The starting design was an antibody Fv directed at an RNHCP domain-containing protein from Syntrophomonadaceae.

Target: MLKPEGVKLSIQCPACKRSSEEYSWTMKTAAMFSIGEDTCPGVLQVMLATLDGEGEYFDGYRMVCPRCHNGVNFDEIQLPAEEEIRAYAEAAGEEYRNLWL

Starting design: VH: EVQLLESGGGLVQPGGSLRLSCAASGITLIPHAIDYWVRQAPGKGLEWIGSIIGSGSIKTYYADSAKGRFTISRDNSKNTLYLQMNSLRAEDTAVYYCARAWLTFGKPRFLWGQGTLVTVSS VL: DIQMTQSPSSLSASVGDRVTITCQASESISSKKLAWYQQKPGKAPKLLIYRASTLQSGVPSRFSGSGSGTDFTLTISSLQPEDFATYYCQQPISTKRKSSTFGGGTKVEIK

A model of the two together, with the target as the first chain:
Amino acid sequence: MLKPEGVKLSIQCPACKRSSEEYSWTMKTAAMFSIGEDTCPGVLQVMLATLDGEGEYFDGYRMVCPRCHNGVNFDEIQLPAEEEIRAYAEAAGEEYRNLWL
Amino acid sequence: EVQLLESGGGLVQPGGSLRLSCAASGITLIPHAIDYWVRQAPGKGLEWIGSIIGSGSIKTYYADSAKGRFTISRDNSKNTLYLQMNSLRAEDTAVYYCARAWLTFGKPRFLWGQGTLVTVSS
Amino acid sequence: DIQMTQSPSSLSASVGDRVTITCQASESISSKKLAWYQQKPGKAPKLLIYRASTLQSGVPSRFSGSGSGTDFTLTISSLQPEDFATYYCQQPISTKRKSSTFGGGTKVEIK
């Protein structure tokens, strides 16, 4: 099972203003945009690359809200605090941090 | 195995135009990549010409030597990068390389093509 | 744009020598944004080092990279015959930099 257990990271949708956990954003986004064979990176990986100064690899990344189903650009979200993201990433583990769907 | 292959080079007269292609093969389409065009004049060093970034909002960036004359585009459905060169000059004579960078499991991958020669001469 | 100045422009060394090549940026850059390439005549460049100090897979451990800020170094701890080549540093494109720059190159010749 790839879903992080016992930890959550919430992301507010800029369109509907509701928050959903990072896992739900990742699964909905991949369901919409993956073309198979691990071609859609998880939202956590995009966040970490951005915090680490390597966000250019994911420039233009679009996400799909799991609640309202609107597509949003990654640069439109309010990024959670860096320390919160890094704690979530540590708890989620290396396999999940590098997830592509 | 992933490979990049440039094509479209050749001899062209000053003021002419040429379109280079860079096809990726042996790969699943990678929409989250940074693509480069880099040239090398005979006996000279590497010169960055421009890059294209992004999967949604596409952004292109150019060296001063290329601005206004060269256009980079990418067709992700064909896994192909293009360089349209207009108003060519003798100093554009070079081997033209494409390169692609992307992250896999948090590690950058870099691939370079073999190069295609462009000669601008009367 | 950032200017990247490599030193020396060329050098001659013997097999087994320690070789040091420097690259100086005109303004401070992130160590994650510095790469080193090897190029042999008639061939495309080959990535050796990325993120200033991380060795690319398949590159011999005699190659190492170091530095930060404006000053970066590529070291070959014991030069081998196959290391005869030209070496380039590069600042790749990033979200903060809308351009990329290569150094002028360092040609390594074997005595």
């Amino acid at each position: 099972m790839l879903k992080p257990e016992g930890v959550k990271l919430s992301i507010q949708c800029p369109a509907c203003k509701r928050s959903s956990e990072e896992y739900s954003w990742t699964m909905k986004t991949a369901a919409m945009f993956s073309i198979g064979e691990d071609t859609c990176p998880g939202v956590l990986q995009v966040m970490l690359a951005t915090l680490d100064g390597e966000g250019e690899y994911f420039d233009g990344y679009r996400m799909v809200c799991p609640r309202c189903h609107n597509g949003v650009n990654f640069d439109e979200i309010q990024l959670p605090a860096e320390e919160e993201i890094r704690a979530y990433a540590e708890a989620a583990g290396e396999e999940y941090r590098n997830l592509w769907l | 195995e992933v490979q990049l292959l440039e094509s479209g080079g050749g001899l062209v007269q000053p003021g002419g135009s040429l379109r280079l292609s860079c096809a990726a093969s042996g790969i699943t389409l990678i929409p989250h990549a940074i693509d480069y065009w880099v040239r090398q004049a005979p006996g000279k060093g590497l010169e960055w010409i421009g890059s294209i970034i992004g999967s949604g909002s596409i952004k292109t960036y150019y060296a001063d030597s290329a601005k206004g004359r060269f256009t980079i585009s990418r067709d992700n459905s064909k896994n192909t990068l293009y360089l349209q060169m207009n108003s060519l000059r003798a100093e554009d004579t070079a081997v033209y390389y494409c390169a692609r960078a992307w992250l896999t499991f948090g590690k950058p991958r870099f691939l370079w093509g073999q190069g295609t020669l462009v000669t601008v001469s009367s | 744009d950032i200017q990247m100045t490599q030193s020396p422009s060329s050098l001659s060394a013997s097999v087994g020598d320690r070789v040091t090549i420097t690259c100086q940026a005109s303004e401070s850059i992130s160590s994650k944004k510095l790469a080193w390439y090897q190029q042999k005549p008639g061939k495309a460049p080959k990535l050796l080092i990325y993120r200033a100090s991380t060795l690319q897979s398949g590159v011999p451990s005699r190659f190492s990279g170091s530095g930060s800020g404006t000053d970066f170094t590529l070291t070959i701890s014991s030069l081998q015959p196959e290391d005869f080549a030209t070496y380039y540093c590069q600042q790749p494109i990033s979200t903060k930099r809308k351009s990329s720059t290569f150094g002028g190159g360092t040609k390594v010749e074997i005595k």

All structures and outcomes here were computed, and none was checked by experiment. Binder residues carry H: (heavy) or L: (light), target residues have no prefix, and numbering is sequential along each chain.

The Fv sat over an acidic and aromatic stretch running from Asp52 to Tyr61. H:His32 lay against Pro41, Phe58 and Tyr61, H:Ile34 against Glu56 and Tyr57, and H:Leu103 against Tyr57 and Phe58. Salt bridges joined L:Arg51 to Glu54, L:Lys33 to Glu56 and H:Lys59 to Asp59, while the CDR-H2 backbone hydrogen-bonded to that of Asp59 and Gly60.

## Trial 1: H:Ala101

Changing H:alanine 101 to aspartate likely made the Fv a far looser binder than the starting design, which was kept. This CDR-H3 alanine had grazed Tyr57, and the variant could not be placed reliably. A charge may have been costly in such a confined spot.

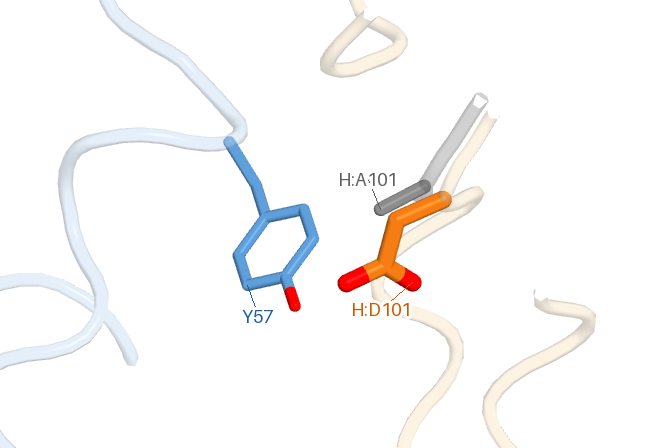
H:alanine 101 (gray) to aspartate (orange), overlaid on the earlier pose beside target Tyr57 (blue). Throughout, dashed lines are the polar contacts of just the one model drawn; the text goes by what most predictions agree on, which may be fewer bonds.

## Trial 2: H:Phe105

With H:phenylalanine 105 changed to leucine, the binder was predicted to attach about as firmly, and the starting design stayed the current lead. The CDR-H3 ring had rested on Asn98, which leucine only brushed, suggesting that this packing contributed little.

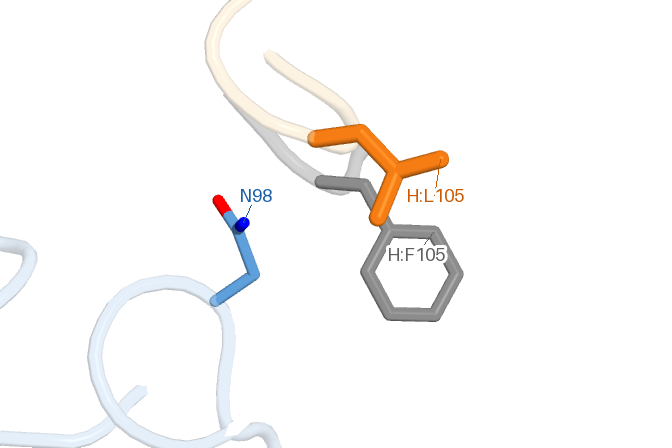
H:phenylalanine 105 to leucine, with target Asn98.

## Trial 3: H:Gly54

According to the structural model, H:glycine 54 to alanine decreased binding, and it was dropped. Glycine's faint contact with Asp59 disappeared, and neighbouring H:Ser55 traded its backbone hydrogen bond with Asp59 for packing against Phe58. The added methyl group probably reshaped the CDR-H2 turn.

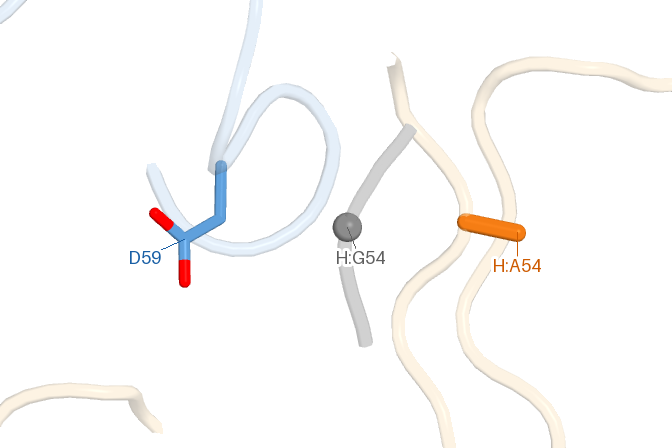
H:glycine 54 to alanine, with target Asp59.

## Trial 4: H:Ser57

The predicted affinity of the H:serine 57 to glutamate variant was roughly maintained, leaving the current lead unchanged. Serine had skimmed Asp59 and Gly60, and glutamate skimmed only Gly60. This CDR-H2 position seemed peripheral enough to accept a negative charge.

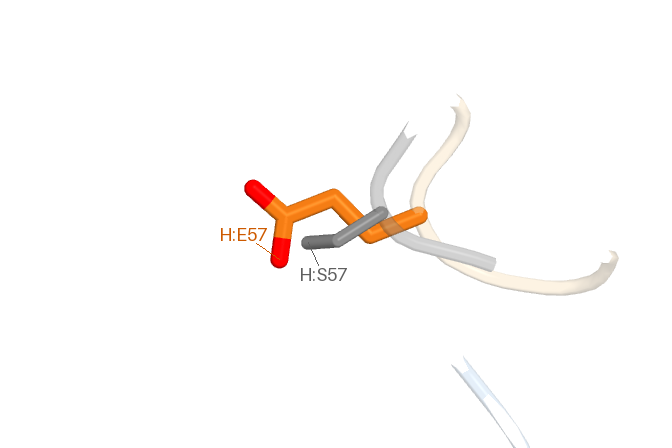
H:serine 57 to glutamate, with no target residue close enough to draw.

## Trial 5: H:Leu103

Introduced into CDR-H3, H:leucine 103 to tyrosine improved the computed affinity, and the variant became the current lead. Tyrosine kept the contacts with Tyr57 and Phe58 and also reached Ala49 and Glu54. Elsewhere, H:Pro108 settled against Tyr57 and L:Lys33 gained a salt bridge to Glu54.

The larger ring apparently filled this patch better, with the gains outweighing the loss of backbone hydrogen bonds from H:Ser55 to Asp59 and from H:Gly106 to Asn98.

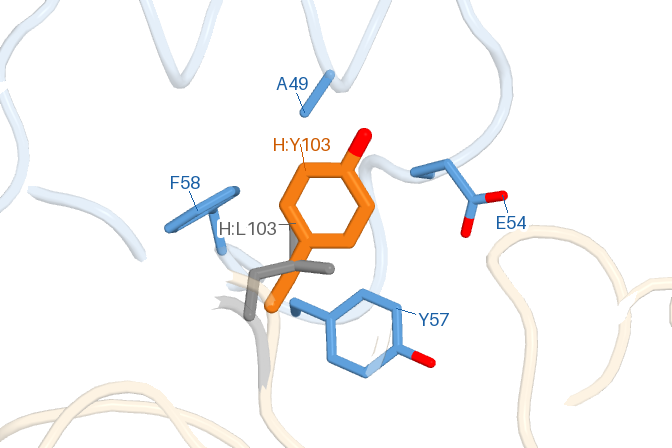
H:leucine 103 to tyrosine, with target Ala49, Glu54, Tyr57 and Phe58.

## Trial 6: H:Ala101

Repeated on the new lead, H:alanine 101 to aspartate likely made a much looser binder and was discarded. Where alanine had hardly met Tyr57, aspartate packed against it and formed a hydrogen bond, while H:Ile53 lost its packing with Asp59. The new bond may not have repaid the cost of stripping water from a carboxylate near an acidic surface.

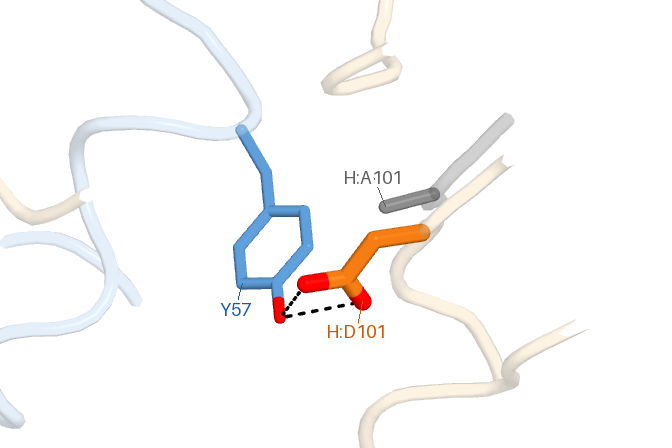
H:alanine 101 to aspartate, with target Tyr57.

## Trial 7: L:Ile93

Carrying L:isoleucine 93 to phenylalanine, the binder was expected to attach far less firmly, so isoleucine stayed. Both residues merely grazed Glu56, but the salt bridge between L:Lys33 and Glu54 was lost. The bulkier ring in CDR-L3 may have disturbed the neighbouring loops.

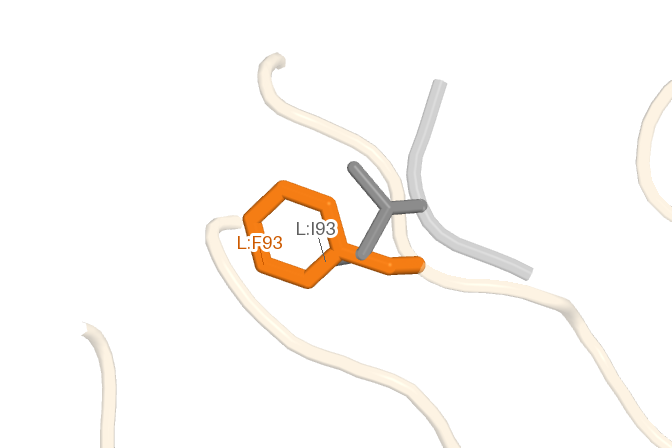
L:isoleucine 93 to phenylalanine, with no target residue near enough to show.

## Trial 8: H:Tyr103

In the structural model, H:tyrosine 103 to arginine sharply decreased binding, and tyrosine was retained. Its ring had spanned Ala49, Glu54, Tyr57 and Phe58, whereas the variant found no dependable binding position. Despite the nearby glutamate, this largely nonpolar patch seemed to suit leucine, and especially tyrosine, better than a flexible charged side chain.

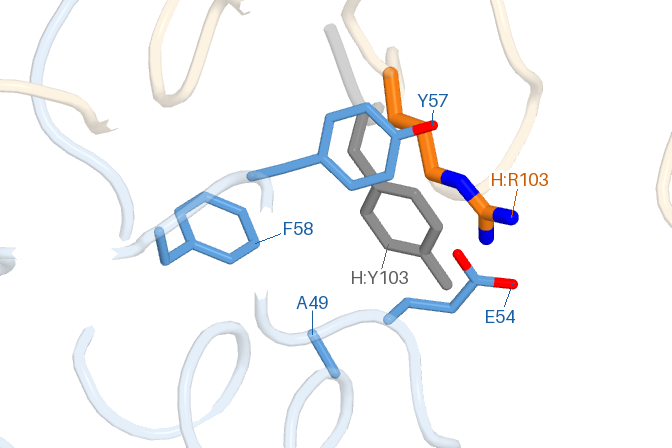
H:tyrosine 103 to arginine, overlaid on the earlier pose with target Ala49, Glu54, Tyr57 and Phe58.

## Trial 9: L:Thr95

The modelled affinity of the L:threonine 95 to valine variant decreased, and it was set aside. Valine preserved the packing against Gly55 and Glu56, but the hydrogen bond from this residue's backbone to Glu56 was gone. Since the two side chains are similar in size, the hydroxyl may have helped position CDR-L3 or better suited the polar surroundings.

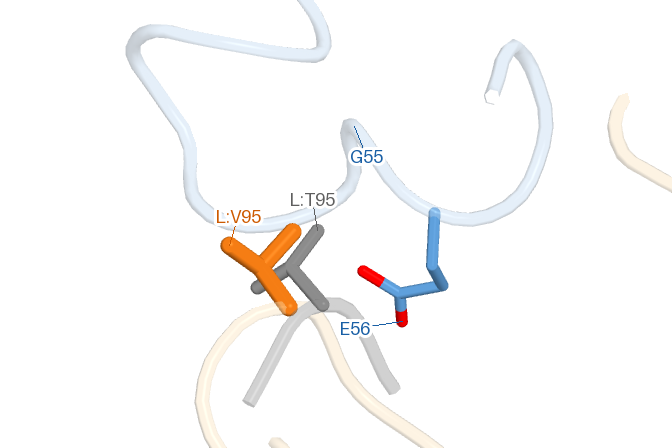
L:threonine 95 to valine, with target Gly55 and Glu56.

## Trial 10: H:Ser55

Changing H:serine 55 to glutamate likely left the binder far looser than the current lead, which stood. Serine had lightly touched Asp59, and the variant's placement was uncertain. Repulsion from Asp59 or crowding of the CDR-H2 turn could account for the result.

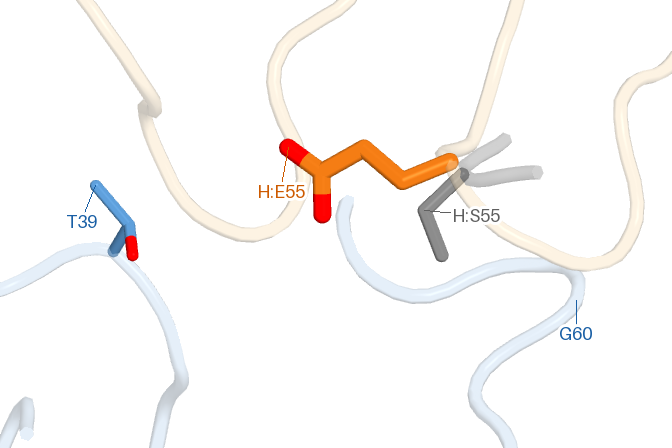
H:serine 55 to glutamate, overlaid on the earlier pose with target Thr39 and Gly60.

## Trial 11: L:Ile93

With L:isoleucine 93 changed to leucine, the binder was predicted to hold much less firmly, and the substitution was rejected. Isoleucine's marginal contact with Glu56 did not explain why its isomer yielded no reliable complex. Together with the phenylalanine result, this hinted that isoleucine's particular shape supported the loop.

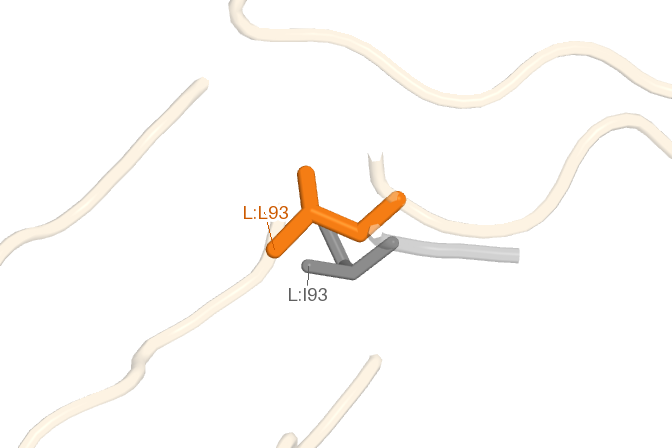
L:isoleucine 93 to leucine, with no target residue within drawing range.

## Trial 12: L:Lys33

According to the model, L:lysine 33 to isoleucine greatly decreased binding, so lysine remained. This CDR-L1 residue had formed salt bridges with Glu54 and Glu56 and a hydrogen bond to the Gly53 backbone. An isoleucine side chain can supply none of these, which probably explained why the variant had no well-defined position on the target.

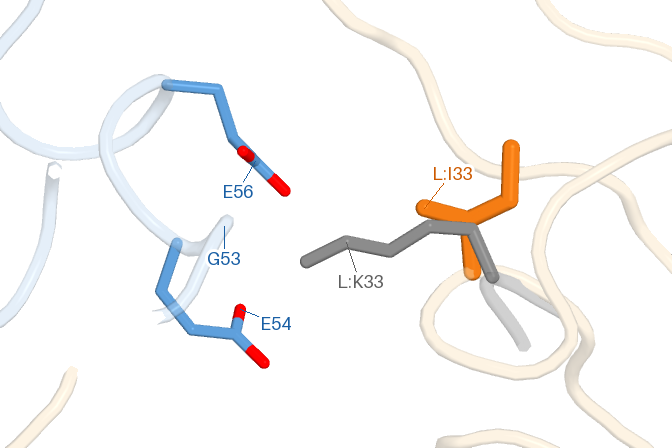
L:lysine 33 to isoleucine, overlaid on the earlier pose with target Gly53, Glu54 and Glu56.

## Trial 13: H:Pro108

The computed affinity of the H:proline 108 to threonine variant fell steeply, and proline was kept. Proline had pressed against Tyr57, whereas threonine only brushed Tyr57 and Glu54, and H:His32 lost its packing with Tyr61. The proline ring plausibly both stiffened CDR-H3 and offered Tyr57 a nonpolar face.

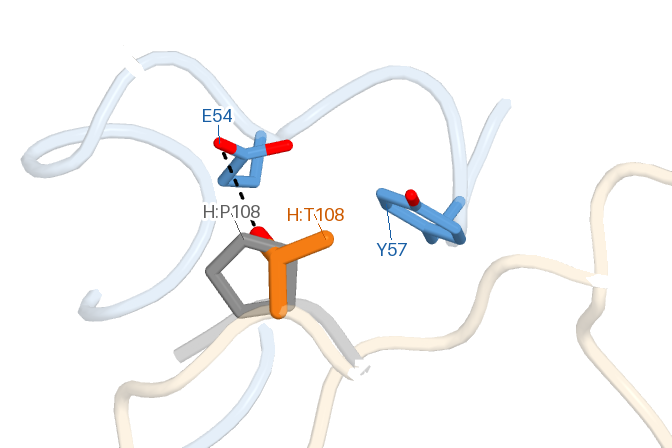
H:proline 108 to threonine, with the old binder overlaid on the new pose beside target Glu54 and Tyr57.

## Trial 14: H:Ile34

Introduced into CDR-H1, H:isoleucine 34 to valine severely compromised predicted affinity and was not adopted. Isoleucine had lain against Glu56 and Tyr57, and no trustworthy arrangement emerged with valine. Such sensitivity to the removal of one carbon suggested a close fit.

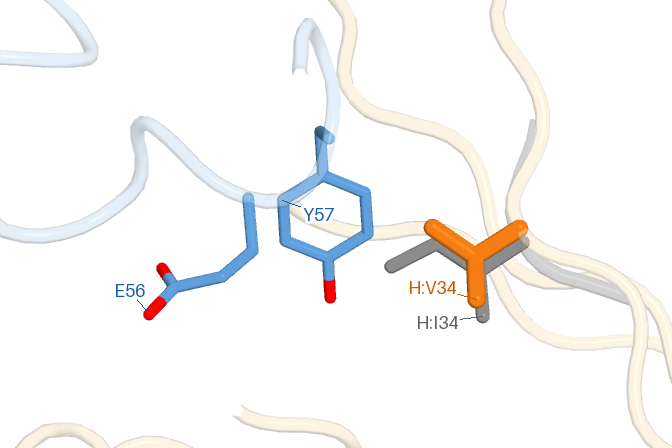
H:isoleucine 34 to valine, with target Glu56 and Tyr57.

## Trial 15: H:Ala33

Changing H:alanine 33 to arginine likely made a tighter binder, and this variant became the current lead. Alanine had scarcely touched Tyr57, while arginine formed a backbone-to-backbone hydrogen bond with it. No salt bridge appeared for the new side chain, so it may have acted by repositioning CDR-H1 or through general attraction to the acidic surface.

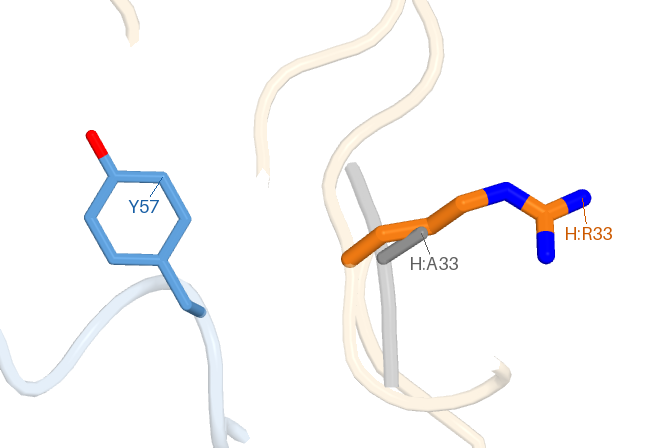
H:alanine 33 to arginine, with target Tyr57.

## The resulting design

The best design combined H:leucine 103 to tyrosine with H:alanine 33 to arginine. It was predicted to bind far better than the starting design, with moderate confidence in the modelled interface.

Final design: VH: EVQLLESGGGLVQPGGSLRLSCAASGITLIPHRIDYWVRQAPGKGLEWIGSIIGSGSIKTYYADSAKGRFTISRDNSKNTLYLQMNSLRAEDTAVYYCARAWYTFGKPRFLWGQGTLVTVSS VL: DIQMTQSPSSLSASVGDRVTITCQASESISSKKLAWYQQKPGKAPKLLIYRASTLQSGVPSRFSGSGSGTDFTLTISSLQPEDFATYYCQQPISTKRKSSTFGGGTKVEIK

CDR-H1 lay broadly across the target, with H:Leu29 and H:Pro31 against Ile35, and H:Ile30 and H:His32 against Trp100. H:Thr104 of CDR-H3 also met Trp100. L:Thr95 still rested on Gly55 and Glu56, though without its hydrogen bond.

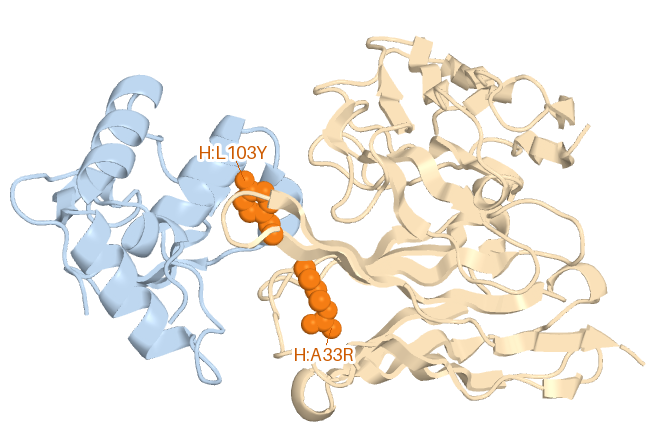
The final complex, with the target pale blue, the binder pale orange and side chains that differ from the start as orange spheres.

## What the predictions favored

The predictions favored a binder that closely enclosed Tyr57 and Phe58. That meant tyrosine at H:103, the full length of isoleucine at H:34, proline at H:108 and a small uncharged residue at H:101, with H:His32 alongside. Arginine was preferred over alanine at H:33, where the backbone paired with Tyr57.

Around this core, positive side chains met the target's acids. Lysine was strongly preferred to isoleucine at L:33, facing Glu54 and Glu56. L:Arg51 and H:Lys59 also made salt bridges but were never varied. The predictions also favored keeping H:Gly54, L:Ile93 and L:Thr95, possibly for loop shape.

They argued against acidic residues at H:55 and H:101, arginine at H:103, and treating a lightly contacting residue as free to change. Only leucine at H:105 and glutamate at H:57 were accepted with little predicted effect.